A tyrosine stands on one helix of this site, near a lysine and a cysteine, while another helix presents a pair of glutamates. The surface belongs to a peptidoglycan-binding protein from Cyanophyceae, and our candidate partner is a three-helix minibinder of 63 residues. Every structure and every statement about binding here comes from computation, with no experiment behind it.

Target sequence: MVYSLSQFKAVLNGLGYNLGPDGHGGNYGNLLDSYTQAAIYEFQTEHRLPSTGVLDSATIEKARQLVRNLQHSLNLAVNAQLPVNEFYGVNTVKAVMQFQKTYDLPITGIAGYAVRKCLDNIVKQQLRQQLNSQRVSV

Starting binder: SEEEIEEARKDLRDVKARKRALYEEMKKEIRAKGDTPESRALVAAIDYRTTMLNNMTLEEFLQ

Co-folded model of the target and the binder:
Amino acid sequence: MVYSLSQFKAVLNGLGYNLGPDGHGGNYGNLLDSYTQAAIYEFQTEHRLPSTGVLDSATIEKARQLVRNLQHSLNLAVNAQLPVNEFYGVNTVKAVMQFQKTYDLPITGIAGYAVRKCLDNIVKQQLRQQLNSQRVSV
Amino acid sequence: SEEEIEEARKDLRDVKARKRALYEEMKKEIRAKGDTPESRALVAAIDYRTTMLNNMTLEEFLQ
């Protein structure tokens, strides 16, 4: 499965990347402007990918992995019942907002660094509780 | 609580430091490839990201 540039911009926006002055909710077109290119460079460098500044197959695969992980975590944390489809669409936005509301975070629908850190801690805590219950029975 | 707020402030400082270093590295690499209208526009876009990062509040960070 391959992202269009517009779909990839939705992923970057959803993960909290800045796509320029018009970018928070506004820069979703198929135009590869310098702000979008800078965000791609940042994404690639952060994830130790070749820093090409363009949306290549390795960059798409990494973004899909991050969205898949987010969708799985949201299903665990708030029973969001998301299709794990690797698209940051309306259903993923709603699930992030549900998580933010449940945990008294600003309700933005954006799963930025702080939201993802909080979500990861919640999921890890739930899994730890399950393992401790199993260990007591052993 | 005050401990949770202080941890969040530390996280913000650490993220700002890491991203500032990242942005400087990115600009260095871009400039090394040549001085063109395209590379100058990209450097300017990274400078915009630095400005937004420097002005980021704790409230904005937690969103």

In the starting model, the binder's first helix runs past target Tyr41, Glu42 and Glu46 and also reaches Tyr113 and Lys117. Its second helix lies near target Pro21, Tyr35 and Ala38, and its third helix and tail approach Tyr113 and the Pro106 loop. Each round applies mutations to the parent sequence, meaning the best binder so far, and is compared with it.

What happens with p.Ile46Asn, in the binder's second helix? The modelled interaction gets much weaker. Ile46 only grazes target Ala38, yet with asparagine the binder can no longer be placed reliably. So light a contact hardly explains this. Perhaps isoleucine supports the binder's own fold, which a polar residue with little liking for helices could unsettle.

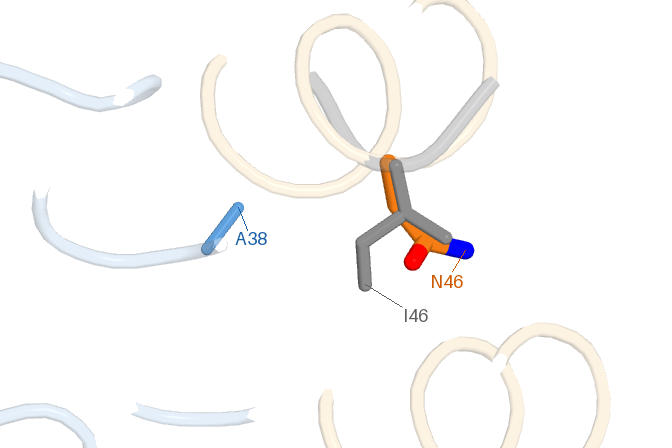
The binder's p.Ile46Asn beside target Ala38, with the old side chain gray, the new one orange and target residues blue, as in all the close-ups. Dashes in these pictures mark polar contacts in a single prediction; the description keeps to bonds found in a majority of the models.

And p.Tyr48Leu, two residues along? The predicted effect is neutral, and the parent sequence stays. Tyr48 rests against target Gly20, Pro21 and Tyr35. Leucine keeps Pro21 and Tyr35 but gives up Gly20, while binder Met52 picks up target Asn18. A nonpolar side chain without a ring seems able to cover this patch adequately.

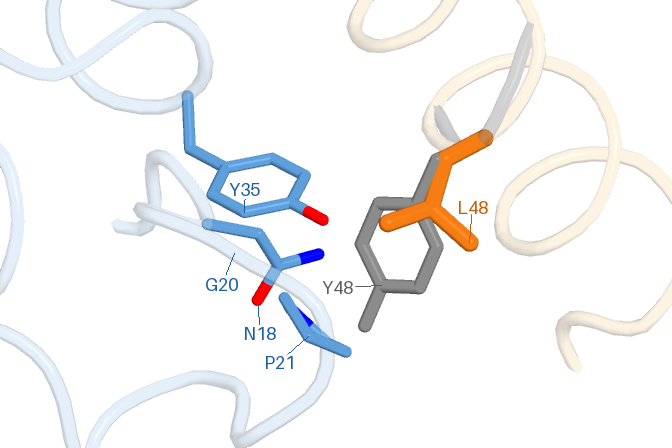
Binder mutation p.Tyr48Leu with target Asn18, Gly20, Pro21 and Tyr35.

How does p.Asp11Asn fare in the first helix? Here the modelled interaction gets weaker. Asp11 forms a salt bridge with target Lys117, whereas asparagine, similar in shape but uncharged, merely brushes it. Binder Lys33 also loses its hydrogen bond to target Tyr41. The missing charge is the likeliest cause.

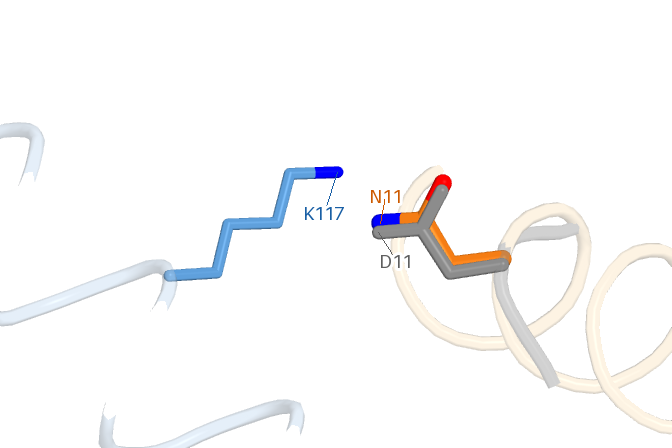
Binder mutation p.Asp11Asn beside target Lys117.

What about reversing a charge later in that helix, with p.Glu29Arg? The prediction is essentially unchanged, so we keep the parent sequence. Glu29 skims target Ser51, and arginine extends to Tyr41 and Thr45 as well, though all only faintly. The bond from binder Lys33 to target Tyr41 disappears again, this time at no evident cost, which points back to the salt bridge as the important loss with Asn11.

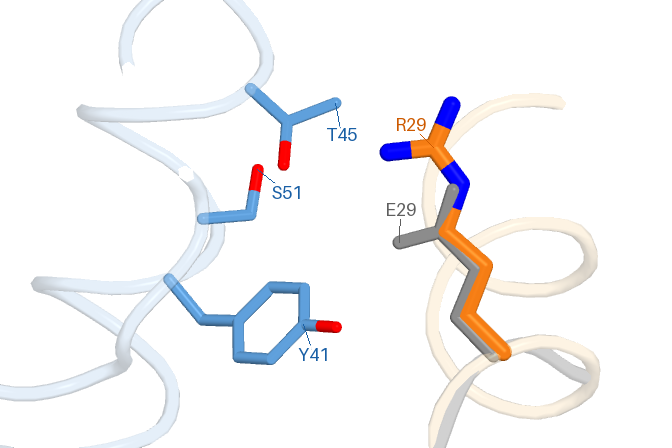
Binder mutation p.Glu29Arg with target Tyr41, Thr45 and Ser51.

What does p.Gln63Asp do at the very end of the binder? Its predicted effect is negative. Gln63 lies against target Pro106 and Thr108, and the shorter aspartate retains only Pro106. It also sets a negative charge beside a nonpolar proline ring, which may be a poor match.

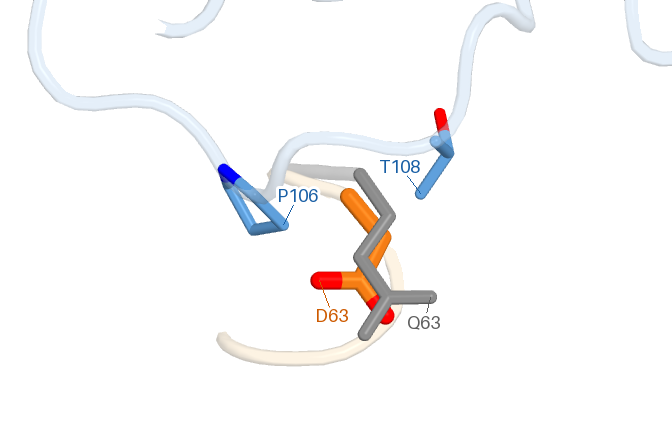
Binder mutation p.Gln63Asp beside target Pro106 and Thr108.

Suppose we change the first and second helices together, with p.Leu22Arg + p.Tyr48Phe? The modelled interaction gets far weaker, and no dependable arrangement of the complex emerges. Leu22 had nestled among target Glu42, Thr45 and Glu46, and Tyr48 had covered the Pro21 patch. Arginine might seem a natural partner for glutamates, but leucine can lie against their carbon stems without burying a charge. Since position 48 tolerates leucine, suspicion falls on Arg22, although the pair cannot be separated.

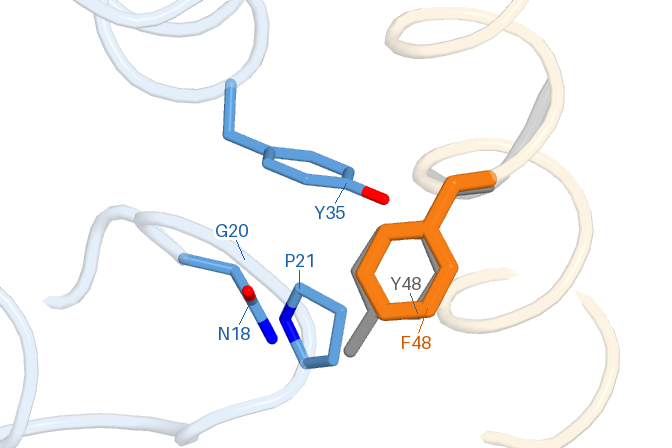
The binder's p.Tyr48Phe with target Asn18, Gly20, Pro21 and Tyr35.

What follows from p.Lys19Glu in the first helix? The predicted effect is strongly negative. Lys19 makes salt bridges to both Glu42 and Glu46 of the target, and with glutamate the model cannot settle on a binding position. Attraction has presumably become repulsion, with one acid now facing a pair of others.

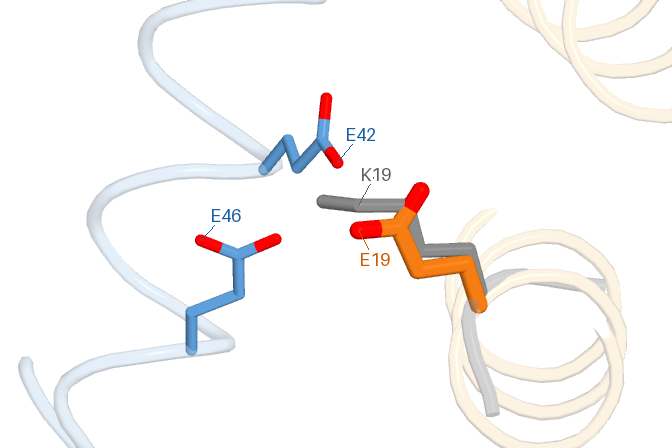
Binder mutation p.Lys19Glu with target Glu42 and Glu46.

How does the tail take an aromatic ring, p.Gln63Tyr? The modelled interaction weakens. Like aspartate, tyrosine keeps target Pro106 and lets go of Thr108. A shorter and a larger side chain have now both done worse, so length alone is no explanation. Glutamine's flexible, neutral side chain may simply fit this loop more easily.

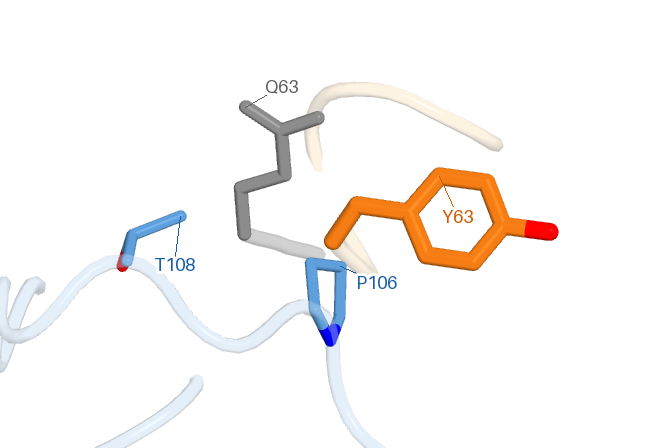
Binder mutation p.Gln63Tyr beside target Pro106 and Thr108.

What comes of enlarging residues in the second and third helices, with p.Ala45Met + p.Leu62Trp? A large drop in the modelled interaction follows, and the binder's placement becomes uncertain. Ala45 sits snugly against target Ser34 and Tyr35, where methionine may find no room. Leu62 had only glancing contact with target Pro106 and Ala114. Crowding at position 45 is plausible, but tryptophan could be responsible too.

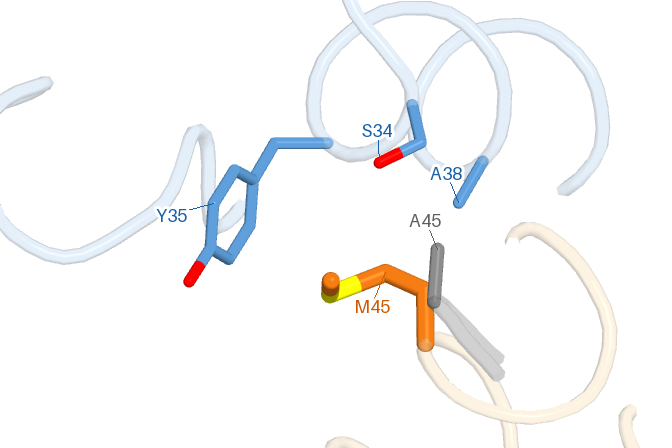
The binder's p.Ala45Met with target Ser34, Tyr35 and Ala38.

Where does p.Arg49His, in the second helix, take us? The predicted effect is negative. Arg49 donates a hydrogen bond to the backbone of target Asn18, leans on Ala39 and pairs its charge with Glu42. Histidine yields no trustworthy model of the complex, so we cannot see what replaces these contacts. Its short, mostly neutral polar ring may neither reproduce them nor offer a good nonpolar surface in exchange.

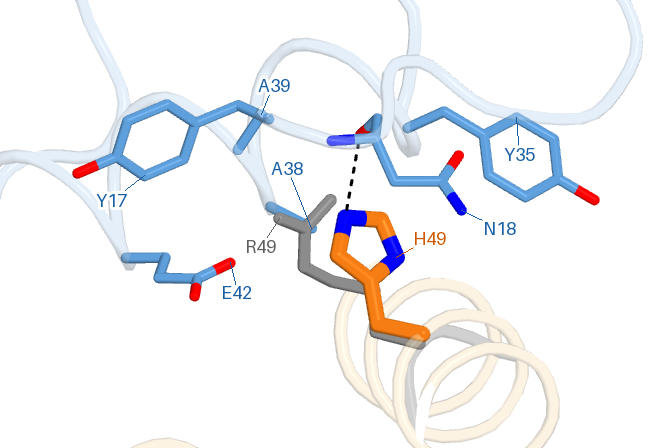
Binder mutation p.Arg49His among target Asn18, Ala38, Ala39 and Glu42.

What of a different pairing at two familiar positions, p.Leu22Trp + p.Tyr48Arg? The modelled interaction comes out weaker. Trp22 holds target Thr45 and Glu46 but loses Glu42, and nearby binder Lys19 loses its salt bridge to target Glu46. Arg48 keeps target Pro21 and Tyr35 without Gly20. New contacts from binder Arg49 to target Ala38 and binder Met52 to target Asn18 do not compensate. The bulky tryptophan may disturb the charge pairing, though neither mutation is tested alone.

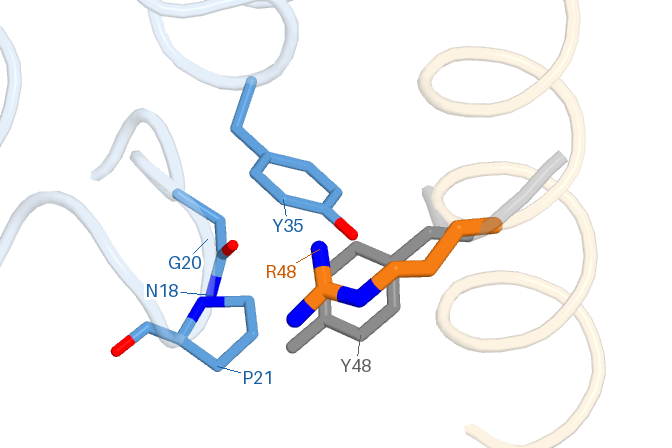
The binder's p.Tyr48Arg with target Asn18, Gly20, Pro21 and Tyr35.

And if one residue shrinks while another grows, as in p.Tyr48Val + p.Gln63Trp? The predicted effect is negative. Val48 touches target Pro21 and Tyr35 but not Gly20, and Trp63 preserves both Pro106 and Thr108. Binder Arg49 and Met52 again gain target Ala38 and Asn18, respectively. These contacts resemble those of the neutral Leu48 variant and do not explain the decline.

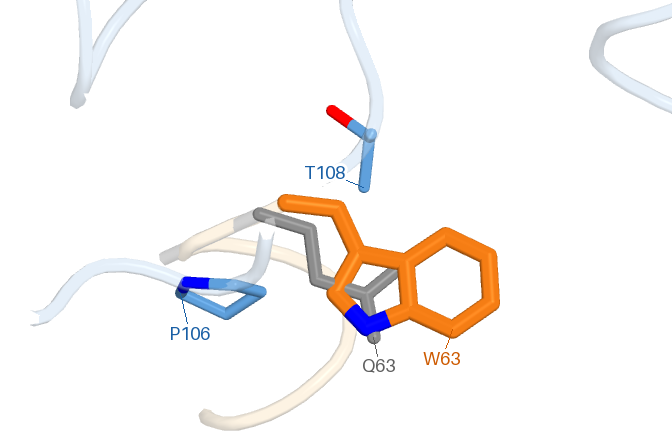
The binder's p.Gln63Trp beside target Pro106 and Thr108.

What does p.Leu62Tyr do on its own in the third helix? The modelled interaction gets stronger, and this variant becomes the parent sequence. Where leucine only skirted target Pro106 and Ala114, tyrosine settles against Leu105, Ala114 and Cys118. Its neighbour, binder Phe61, gains target Ala114 too. The ring appears to fill a largely nonpolar patch that leucine left underused.

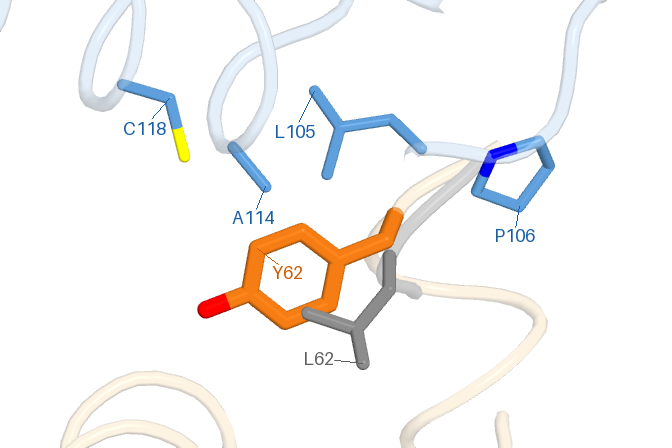
Binder mutation p.Leu62Tyr with target Leu105, Pro106, Ala114 and Cys118.

With Tyr62 in place, what happens when p.Glu25Asp + p.Phe61Ala shortens residues in the first and third helices? The predicted effect is heavily negative. Asp25 gives up a faint contact with target Thr45. Ala61 loses target Tyr113 and scarcely reaches Ala114, both of which the phenylalanine ring covered. Binder Val15 also leaves target Tyr113, and the salt bridge from binder Asp11 to target Lys117 breaks. Removing the ring probably loosens this whole corner, though Asp25 may contribute.

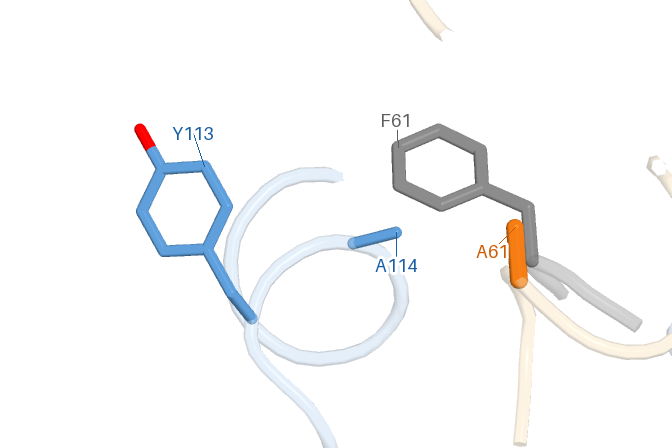
The binder's p.Phe61Ala beside target Tyr113 and Ala114.

How does the first helix respond to p.Val15Trp? The predicted effect is positive, and Trp15 joins Tyr62 in the parent sequence. Both valine and tryptophan touch target Tyr113, but the indole offers a much broader aromatic face. Binder Arg18 also gains a hydrogen bond to that tyrosine. Fuller coverage, the new bond or both could account for the gain.

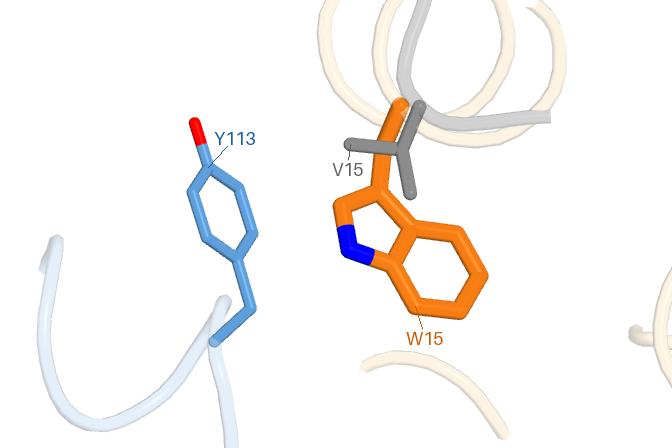
Binder mutation p.Val15Trp beside target Tyr113.

What should we expect from p.Arg49Ala + p.Tyr62Glu? The modelled interaction gets weaker. Arg49 in this parent sequence engages target Asn18, Ala38, Ala39 and Glu42, whereas alanine makes no lasting contact. Glu62 trades the ring's hold on target Ala114 and Cys118 for fleeting touches with Pro106, Ala114 and Val115. A charge seems ill suited to that nonpolar patch, but both positions lose contact and either could matter.

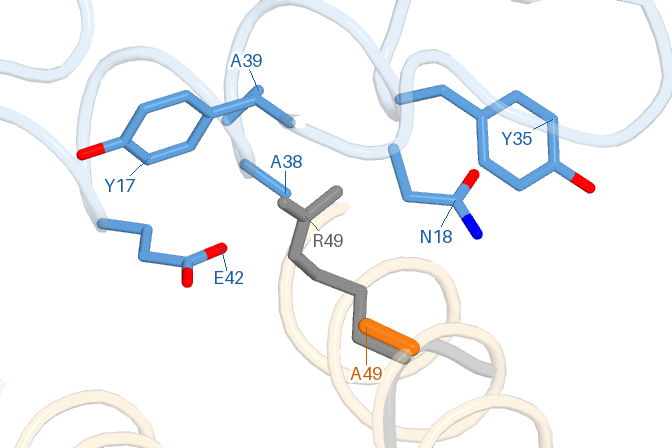
The binder's p.Arg49Ala among target Asn18, Ala38, Ala39 and Glu42.

What does p.Leu22Gly + p.Gln63Trp bring? The predicted effect is severely negative, with no credible docking of the binder. Glycine removes the side chain that lay among target Glu42, Thr45 and Glu46, and it tends to destabilize helices. Tryptophan replaces the glutamine beside target Pro106 and Thr108. Trp63 still allowed a defined complex when paired with Val48, so Gly22 is the likelier cause, though the parent sequence has changed since then.

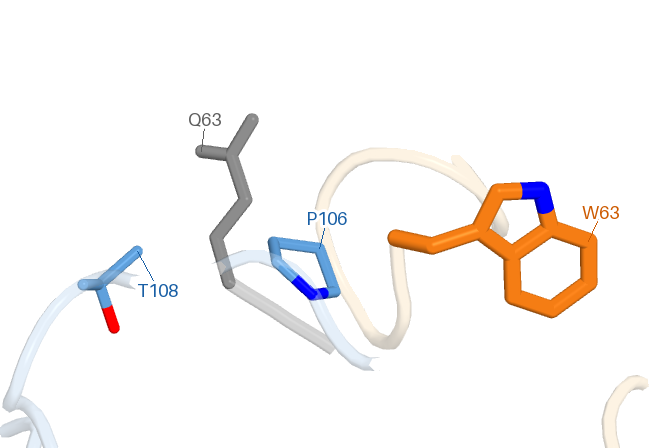
The binder's p.Gln63Trp beside target Pro106 and Thr108, with the variant laid onto the earlier design's pose.

How does an exchange between hydrophobic residues, p.Phe61Ile, turn out? The modelled interaction is much weaker. Isoleucine keeps target Ala114 but loses Tyr113, and binder Tyr62 gains target Pro106 while losing Cys118. This mutation is tested alone, and it agrees with the alanine variant. Hydrophobicity seems insufficient here without the reach and flat face of the ring.

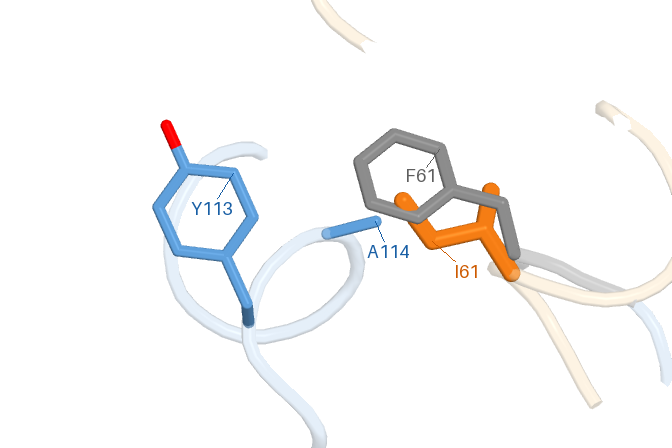
Binder mutation p.Phe61Ile beside target Tyr113 and Ala114.

What results from p.Trp15Phe + p.Arg49Leu? The modelled interaction gets stronger, and both mutations enter the parent sequence. Phe15 keeps an aromatic ring against target Tyr113. Leu49 gives up arginine's hydrogen bond, its salt bridge to target Glu42 and its contacts with Ala38 and Ala39, and simply rests on Asn18, which binder Tyr48 now reaches too. The contacts do not readily explain the gain, and neither mutation can claim it alone. Leucine may supply a nonpolar fit that histidine and alanine lack, and arginine is evidently not indispensable.

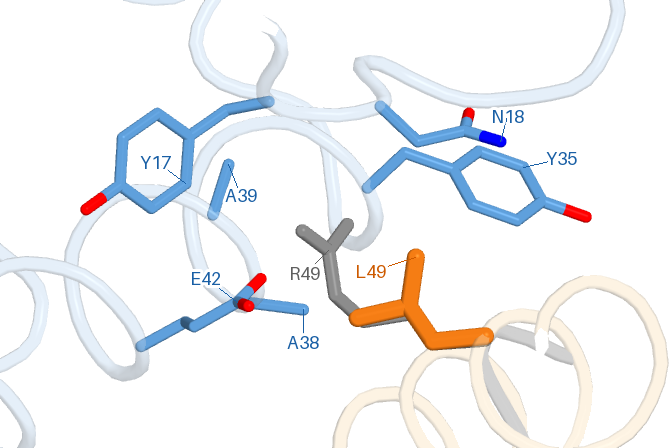
The binder's p.Arg49Leu among target Asn18, Ala38, Ala39 and Glu42.

That variant is the best design overall. It differs from the start by p.Val15Phe + p.Arg49Leu + p.Leu62Tyr, its interface is modelled with confidence, and its predicted interaction is far stronger than the starting binder's.

Final binder: SEEEIEEARKDLRDFKARKRALYEEMKKEIRAKGDTPESRALVAAIDYLTTMLNNMTLEEFYQ

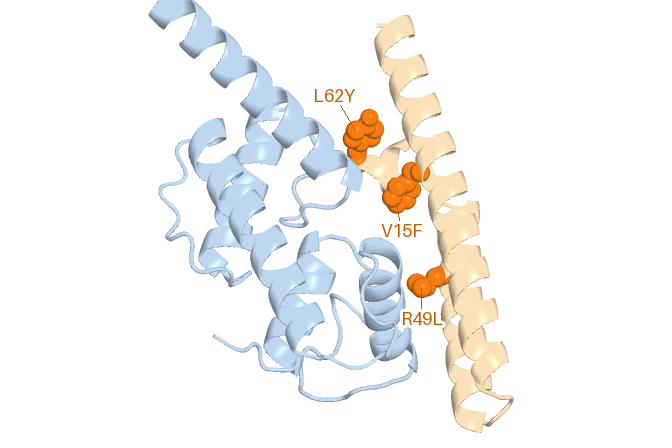
The whole final complex, with the target pale blue, the binder pale orange and the side chains that differ from the start as orange spheres.

So what does this target want from a binder? The predictions favor aromatic side chains around target Tyr113 and Ala114: phenylalanine at binder position 61, phenylalanine or tryptophan at 15, and tyrosine at 62, reaching toward target Leu105 and Cys118. They also favor complementary charges, with binder Asp11 facing target Lys117 and binder Lys19 facing target Glu42 and Glu46.

Elsewhere on the binder, they favor keeping Ile46 and Gln63 and, on the less direct evidence of paired mutations, a medium-sized Leu22 and a small Ala45. Position 48 accepts tyrosine or leucine over target Pro21 and Tyr35, position 29 accepts either charge, and leucine serves at 49 in combination with Phe15. Binder Tyr23, Met26, Ile30 and Leu42 line the target helix running from Gln37 to Thr45, but their preferences are untested.

The changes to avoid, by these predictions, are removing the ring at binder position 61, neutralizing 11, putting an acid at 19, placing asparagine at 46 or histidine at 49, and swapping Gln63 for aspartate or tyrosine. Glutamate at 62, bulk at 45 and drastic changes of size or charge at 22 are also suspect, although each is seen only alongside another mutation.